The target is a DUF3887 domain-containing protein from Acinetobacter sp. ANC 3832.

Target sequence: MPLSACEKIKDTILNKLEAQIPESSTAQNEKAEQLYHAVIQRDIGNIHTLVGPNIRVELDQKPDVLKAVFEILPNYEAKNPSIVMTMKAIEPPLGKVTKIGYKYDYPNQPILFSVVYKGHDGGDEIVGFWVQPL

Starting nanobody (VHH), numbered sequentially along the chain: QVQLVETGGGLVQAGGSLRLSCAASGNTFSKYTMGWFRQAPGKQRELVAAISSGGSTNYADSVKGRFTISRDNTKGSVYLQMNSLKPEDTAVYYCAAFYRSGGMVGVEYWGRGTQVTVSS

Predicted structure:
């Protein structure tokens, strides 16, 4: 993963907090919620059903990445997230992607749950996700 | 979890040098790609330098030849040696840690940043 892609996502968060937050689709937000619940439940099978096929192969080859995700997201639910970032980008080799950051307010440590969707058309095919303590 | 604390920022004259340090807590530091990013007022945050878990480095064109990133996995530290500083290097400098599968799934940690001010 190129480091410039991570930096662009971070810069988008800062800019959107100073401006209005663009819309996400209902389908995207519902699937992000399903993925969030699968992650907090440590339900690797359901995580695999919710993500695209290229991600499934990578997760099978590098299972320690999910363990690192689980160390950040608690195993209990925070209340409804707020969207703090949306960004449309072009990410080789994926092409057009939409990145949406969902903030979950855990006690003492808010968590940003970022989900990457294929395309710019509001589709809900997940092609990446990561977590970040805020 | 990993926590990142930057130190070493300050005020320096143009042409001078500073060394930034990033202390990373946690015993998984060696697996992470580490990076230094900076953000000047009114600008987007940009990558300055990165160092992979295996020691491979990458630099922004604007700092090549002047800045050096290094890591000490025993101490859990990452460093940015900044030489020949210019006023345009003025920014808040952030340490970051990344662990991702193929770049698509993973975790990120960010420090709170340290201010670097270069006066003419």
């Amino acid at each position: 993963m190129p480091l410039s892609a991570c930096e662009k996502i971070k810069d988008t968060i800062l800019n959107k907090l100073e401006a209005q937050i663009p819309e996400s689709s209902t389908a995207q937000n519902e699937k992000a919620e399903q993925l969030y619940h699968a992650v907090i439940q440590r339900d690797i099978g359901n995580i695999h059903t919710l993500v695209g096929p290229n991600i499934r192969v990578e997760l099978d080859q590098k299972p320690d990445v999910l363990k690192a995700v689980f160390e950040i997201l608690p195993n209990y639910e925070a209340k409804n997230p707020s969207i703090v970032m949306t960004m449309k980008a072009i990410e080789p080799p994926l092409g057009k992607v939409t990145k949406i950051g969902y903030k979950y307010d855990y006690p003492n440590q808010p968590i940003l749950f970022s989900v990457v969707y294929k395309g710019h058309d509001g589709g809900d095919e997940i092609v990446g996700f990561w977590v970040q303590p805020l | 979890q990993v926590q990142l604390v930057e130190t070493g920022g300050g005020l320096v004259q143009a042409g001078g040098s500073l060394r930034l340090s990033c202390a990373a807590s946690g015993n998984t530091f060696s697996k992470y790609t580490m990076g230094w990013f900076r953000q000047a007022p009114g600008k987007q945050r940009e990558l300055v330098a990165a160092i992979s878990s295996g020691g491979s480095t990458n630099y922004a064109d604007s700092v090549k030849g002047r800045f050096t990133i290094s890591r000490d996995n025993t101490k859990g530290s990452v460093y940015l040696q900044m030489n020949s500083l210019k006023p345009e290097d003025t920014a808040v400098y952030y340490c970051a840690a990344f662990y991702r599968s193929g770049g698509m799934v993973g975790v990120e940690y960010w420090g709170r940043g340290t201010q670097v001010t270069v006066s003419s």

All structures and outcomes described here are computational predictions, not measurements.

The first variant makes two replacements in the binder's CDR3, S101W and G106I. In the starting design, which is the initial reference, S101 rests against target K62 and V65, and G106 forms backbone hydrogen bonds with target F129 and V131. Predicted binding is greatly reduced, and no reliable pose emerges. A branched side chain at 106 may obstruct the backbone pairing, although the bulky tryptophan could also be responsible.

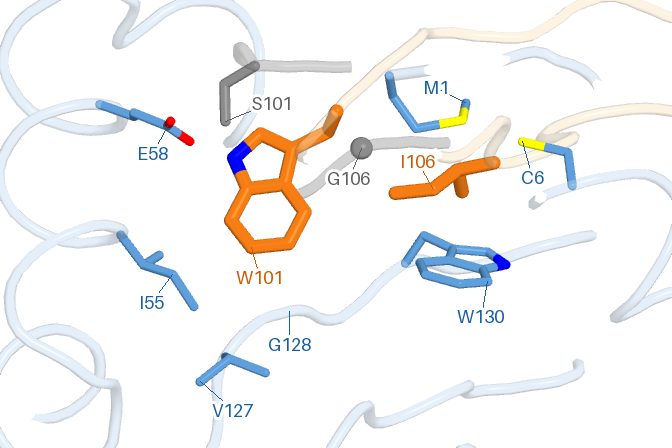
S101W and G106I overlaid on the reference pose near target I55, E58 and W130, with old side chains in gray, new ones in orange and target residues in blue. Only one of the repeated predictions is pictured each time, with dashes for its possible hydrogen bonds; a bond that most other predictions lack is treated as absent in the text.

R100H and S101T alter an arginine that contacts target M1 and W130 and the serine beside target K62 and V65. This variant ranks worse than the reference. H100 retains W130, but T101 finds no stable partner. The binder shifts, separating its Y99 from target V65 and breaking the hydrogen bond from its E108 to target W130, losses that may explain the decline.

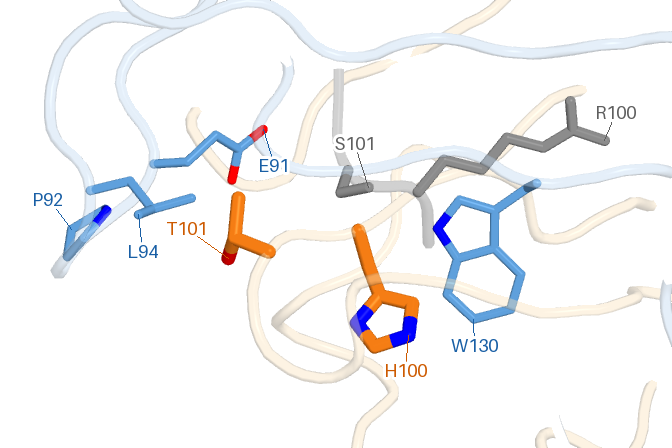
R100H and S101T near target L94 and W130, with the reference overlaid on the variant's pose.

R100Y is paired with V105F. Binder R100 lies against target M1 and W130, while V105 sits among the hydrophobic target residues I55, L59, V65 and F129. Predicted affinity is much lower, and the binder cannot be placed with confidence. Phenylalanine may be too large for the space valine fills, but its effect is not separable from that of the tyrosine.

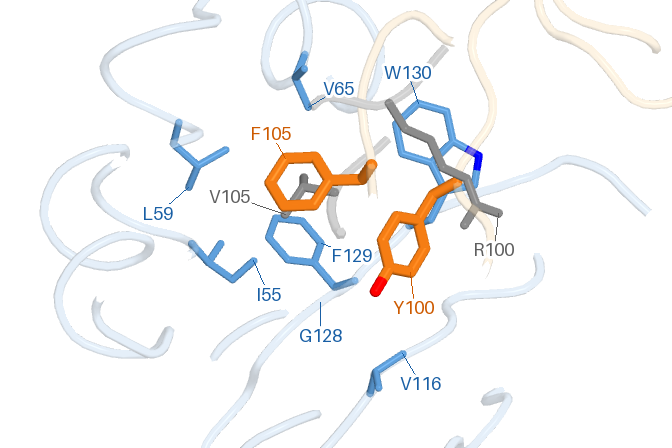
R100Y and V105F with target I55, L59, V65, F129 and W130.

Y32L and Y99R replace two binder tyrosines: Y32 in CDR1 grazes target A68, and Y99 in CDR3 covers target V65 and A68. The variant scores below the reference. In its shifted pose, L32 has no persistent contact, R99 only brushes A68, and binder E108 loses its hydrogen bond to target W130. A flexible, charged arginine probably covers this small nonpolar patch less well than an aromatic ring does.

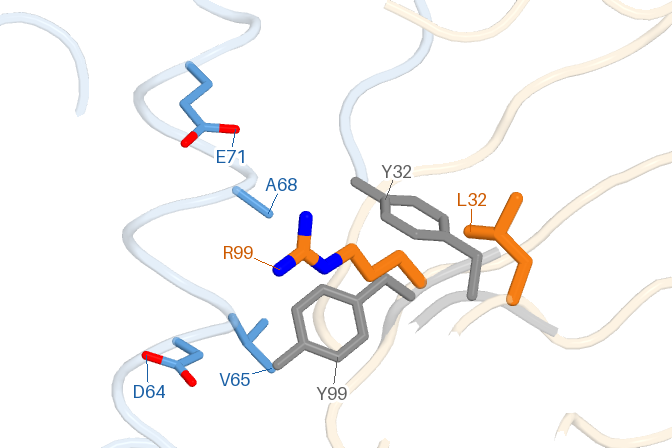
Y32L and Y99R with target D64, V65, A68 and E71.

S101D and G102P change adjacent CDR3 residues, the serine touching target K62 and V65 and a glycine in marginal contact with target E58. Predicted affinity decreases sharply, with no dependable pose to inspect. Aspartate might be repelled by E58, or proline might restrict a bend that the loop needs.

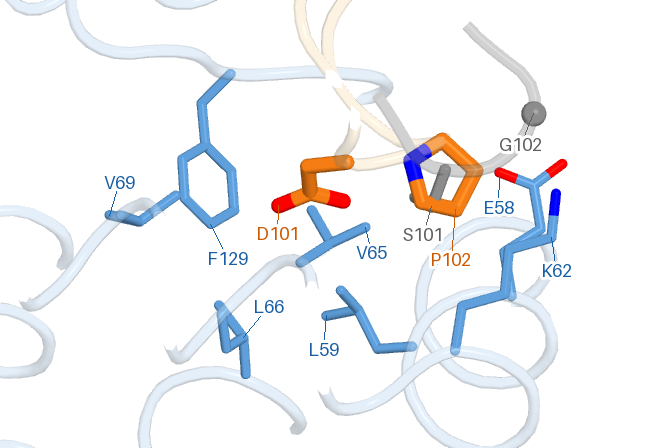
S101D and G102P overlaid on the reference pose near target E58, L59, K62 and V65.

K31R comes together with G106F. Binder K31, in CDR1, just reaches target D64, and G106 pairs with the backbone of target F129 and V131. The variant ranks far worse, and its placement is uncertain. Because K31R preserves the charge, a ring introduced into the closely paired backbone segment is the likelier cause.

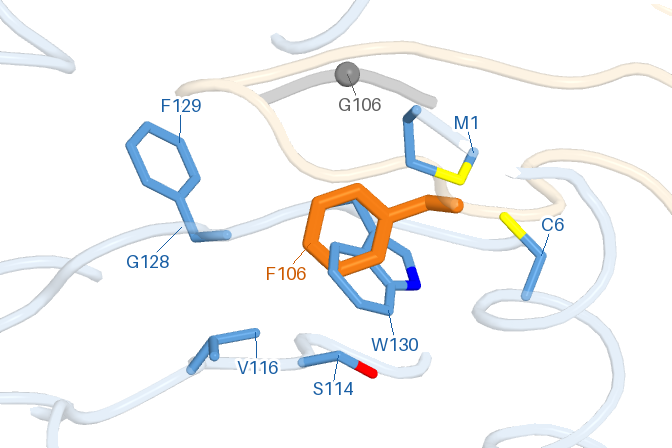
G106F overlaid on the reference pose near target C6, F129 and W130.

Y99Q and V107T replace the tyrosine over target V65 and A68 and a valine surrounded by target A68, V69, I72 and V131. Predicted binding is strongly reduced, and no convincing complex forms. Both replacements bring polar groups to nonpolar surfaces, where they would plausibly shed water without gaining hydrogen bonds in return.

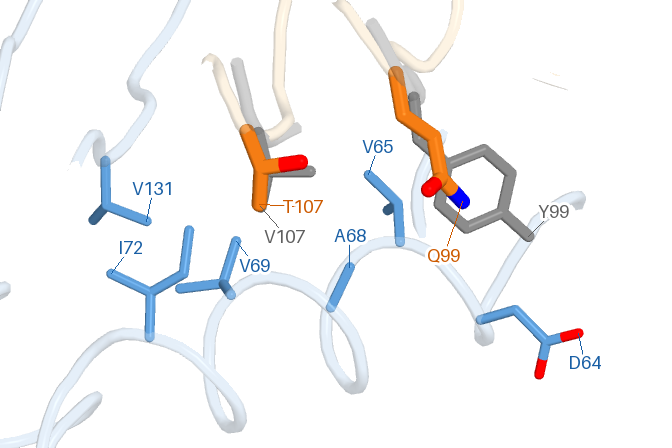
Y99Q and V107T with target V65, A68, V69, I72 and V131.

Y99R and G106P act on the same tyrosine, next to target V65 and A68, and on the glycine bonded to target F129 and V131. This pair scores far below the reference and gives no trustworthy pose. Proline lacks a backbone amide hydrogen and is expected to interrupt strand pairing, on top of any cost of losing the tyrosine.

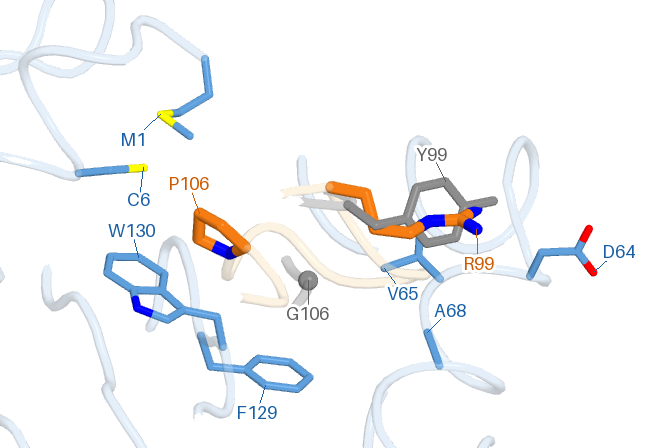
Y99R and G106P overlaid on the reference pose near target V65, A68, F129 and W130.

S101V is combined with M104L. Binder S101 meets target K62 and V65, while M104 leans on target L94 and pairs with the backbone of target F129. Predicted binding is improved, and the variant becomes the reference. V101 adds target E58 to the serine's contacts, and L104 keeps those of methionine. As the pose adjusts, target D64 gains a salt bridge from binder K31 and a hydrogen bond from binder Y99, while binder V105 and W110 lose contact with target V65 and Q132, respectively. The new interactions apparently outweigh the losses, although neither replacement can be credited alone.

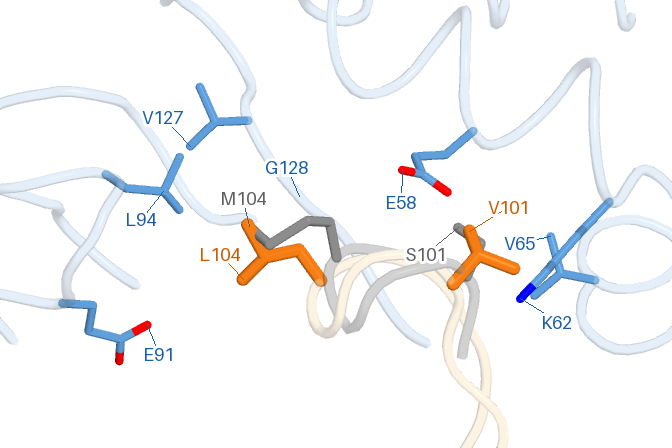
S101V and M104L with target E58, K62, V65 and L94.

On this background, Y99S and L104K replace the tyrosine that now engages target D64 and V65 and the leucine against target L94. Predicted affinity is far lower, and the binding mode is unresolved. Serine is probably too short to supply the tyrosine's contacts, and lysine brings a charge to a hydrophobic contact.

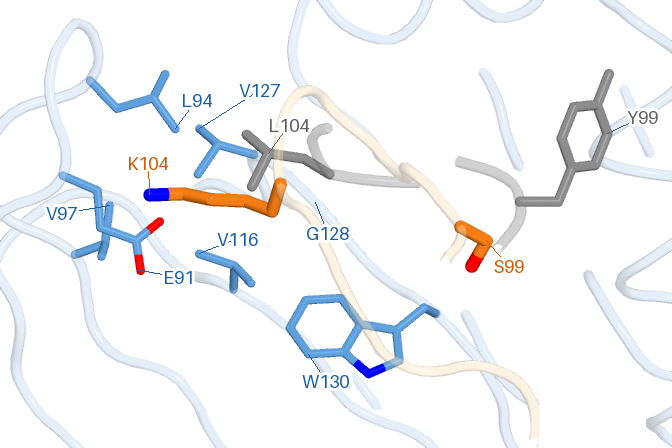
Y99S and L104K overlaid on the reference pose, with target E91, L94, V127 and W130.

K31Y and V105W exchange the lysine bridging to target D64 and the valine touching target I55 and F129 for aromatic residues. The variant ranks much worse and has no reliable pose. Tyrosine cannot form the salt bridge, and tryptophan may overfill the hydrophobic site.

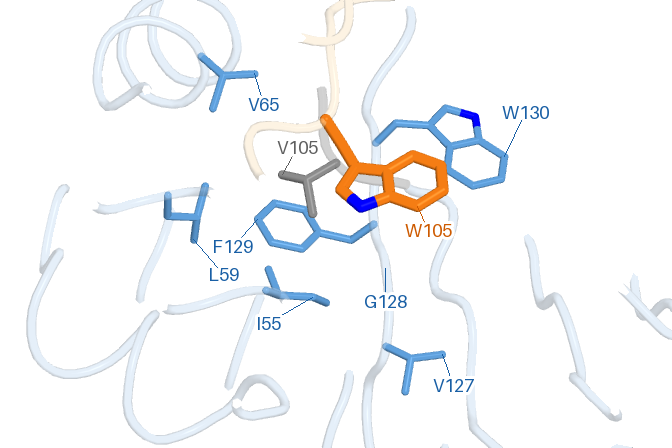
V105W overlaid on the reference pose near target I55, L59, V65 and F129.

G106W and V107L enlarge the glycine paired with target F129 and V131 and the valine nestled among target A68, V69, I72 and V131. A large decrease in predicted affinity follows, leaving no well-defined complex. The added bulk at either position could hold CDR3 away from the target strand.

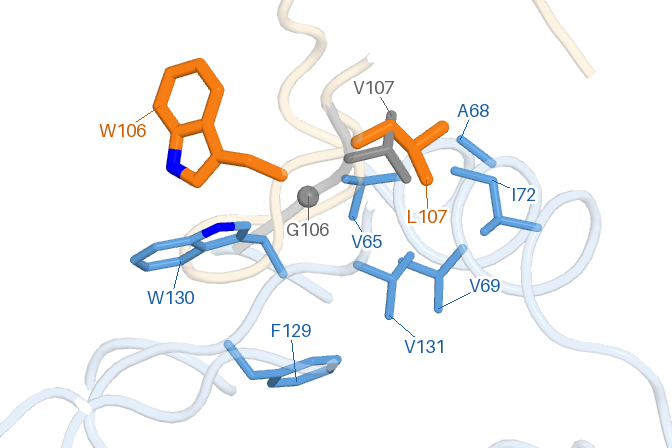
G106W and V107L overlaid on the reference pose near target A68, V69, I72, F129 and V131.

R100K and G102S replace the arginine lying on target W130 and the glycine that skims target E58. Predicted affinity increases, and both replacements join V101 and L104 in the reference. K100 maintains the W130 contact, and S102 forms a hydrogen bond to E58, although the one between binder Y99 and target D64 disappears. A small hydroxyl donor suits the E58 carboxylate and may account for the gain, but a contribution from lysine is not excluded.

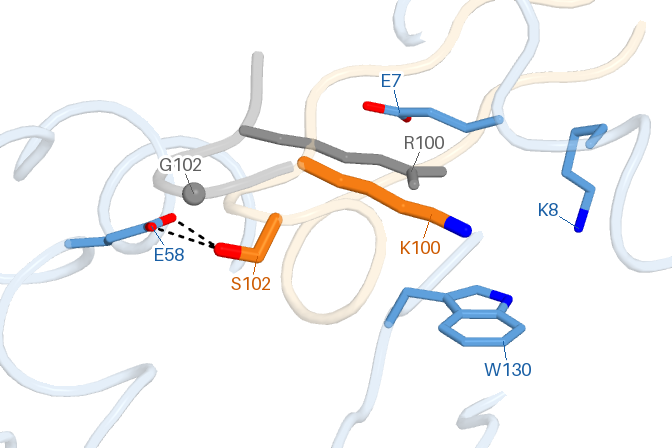
R100K and G102S with target E58 and W130.

V101T accompanies L104F. In the new reference, binder V101 contacts target E58 and L59, and the L104 side chain contacts target I55 and L94. The variant scores far below the reference. T101 again lacks a stable contact, whereas F104 lies against target N54 and L94, keeps its backbone bond to target F129 and adds backbone hydrogen bonds to target E58 and W130. The shifted pose brings binder V105 and V107 against target V65 and V131, respectively, but breaks the salt bridge from binder K31 to target D64 and the hydrogen bond from binder E108 to target W130. These lost polar links, with the lost packing at 101, seem to matter more than the added contacts.

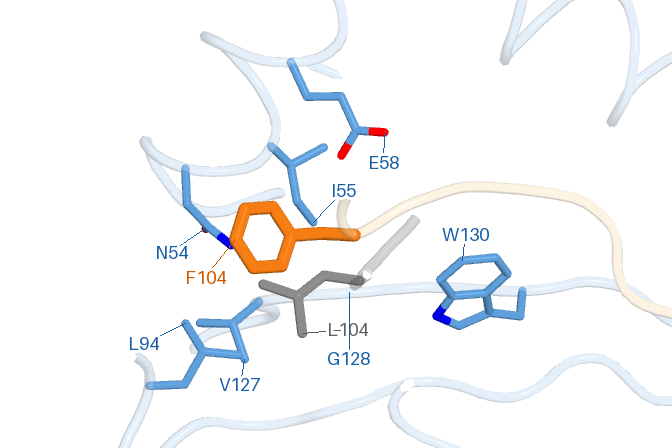
L104F with target N54, I55, E58, L94 and W130.

N58M and S102T change a CDR2 asparagine that rests on target L3 and C6 and the serine bonded to target E58. Predicted binding is severely reduced, with no credible pose. Threonine retains a hydroxyl and methionine could suit a nonpolar patch, so the contacts do not explain this result.

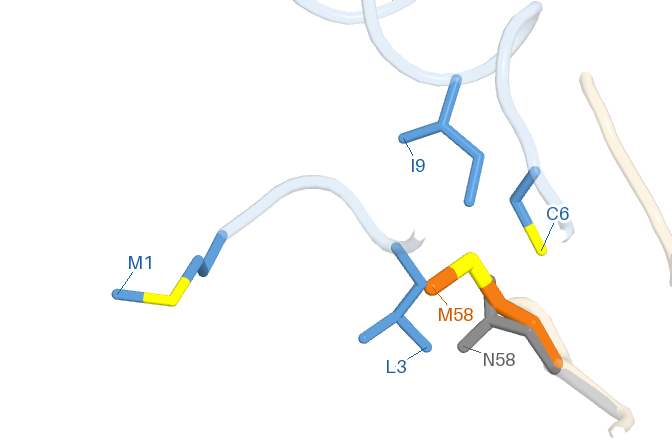
N58M overlaid on the reference pose near target M1, L3, C6 and I9.

V101L and G106W replace the valine beside target E58 and L59 and the glycine that pairs with target F129 and V131. Predicted affinity is much lower, and the binder has no settled position. This resembles the other variants that alter G106, which suggests disrupted strand pairing and leaves the effect of leucine at 101 unknown.

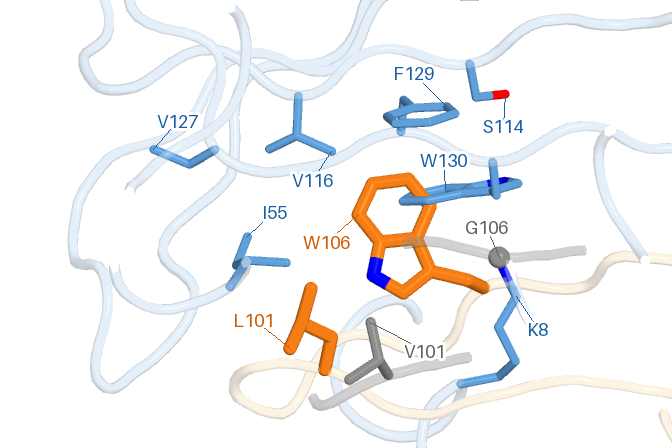
V101L and G106W overlaid on the reference pose, with target I55, V127, F129 and W130.

S102D and V105L affect the serine hydrogen-bonded to target E58 and the valine set among target I55, L59 and F129. The variant ranks worse than the reference. In a shifted pose, L105 keeps the valine's partners and also reaches target V65, while D102 places a negative charge close to E58. Repulsion in place of a hydrogen bond is the simplest explanation, though the larger leucine may contribute.

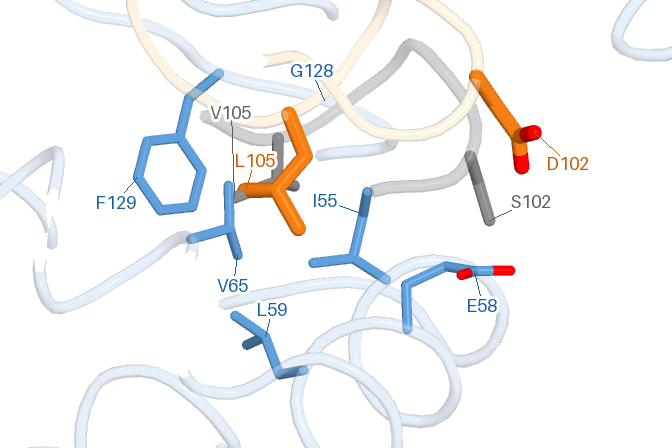
S102D and V105L with target I55, E58, L59, V65 and F129.

V101F and V107K replace two binder valines, the first against target E58 and L59 and the second against target A68, V69 and I72. Predicted affinity decreases greatly, and no pose is well supported. Burying lysine on this nonpolar helix face is likely to be costly, and phenylalanine may crowd position 101.

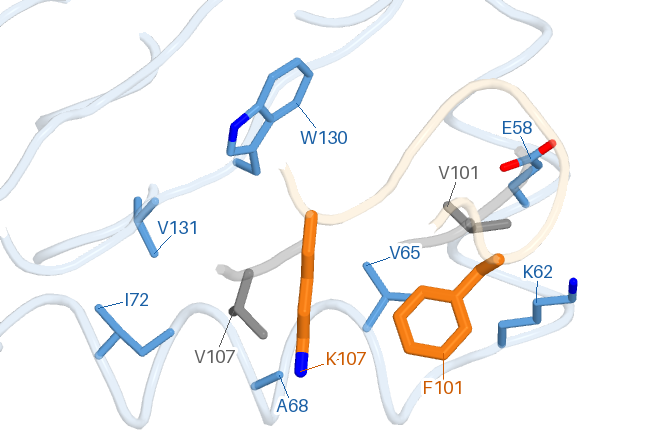
V101F and V107K with target E58, K62, V65, A68 and I72.

The best design overall carries R100K, S101V, G102S and M104L. It ranks far better than the starting nanobody, and its interface is predicted with confidence.

Final sequence: QVQLVETGGGLVQAGGSLRLSCAASGNTFSKYTMGWFRQAPGKQRELVAAISSGGSTNYADSVKGRFTISRDNTKGSVYLQMNSLKPEDTAVYYCAAFYKVSGLVGVEYWGRGTQVTVSS

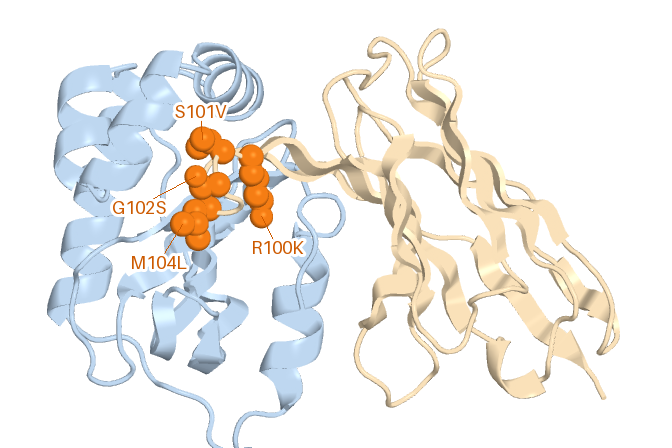
The whole final complex, with the target in pale blue, the binder in pale orange and the side chains that differ from the start as orange spheres.

For this target, the predictions favor a CDR3 that pairs with the target strand at F129 and V131 through the backbone of binder residues 104, 106 and 108. Glycine appears important at 106, since every variant replacing it ranks far worse, although each also carries a second replacement. Moderately sized aliphatic side chains are favored around this segment: binder V101 against target E58 and L59, L104 against target I55 and L94, V105 against target I55, L59 and F129, and V107 against target A68, V69 and I72.

Around this core, the favored design offers the acidic target residues complementary partners, with binder K31 for D64 and binder S102 for E58. Binder Y99 covers target D64 and V65, binder K100 and E108 meet target W130, and binder Y109 lies on target I72 and P133. In CDR2, A50 and N58 add contacts near target C6.

With the caveat that all replacements come in pairs, the predictions argue against large aromatic rings at binder positions 104 to 106, polar or charged side chains at 107, lysine at 104, threonine at 101, a negative charge near target E58, and loss of the tyrosine at binder position 99.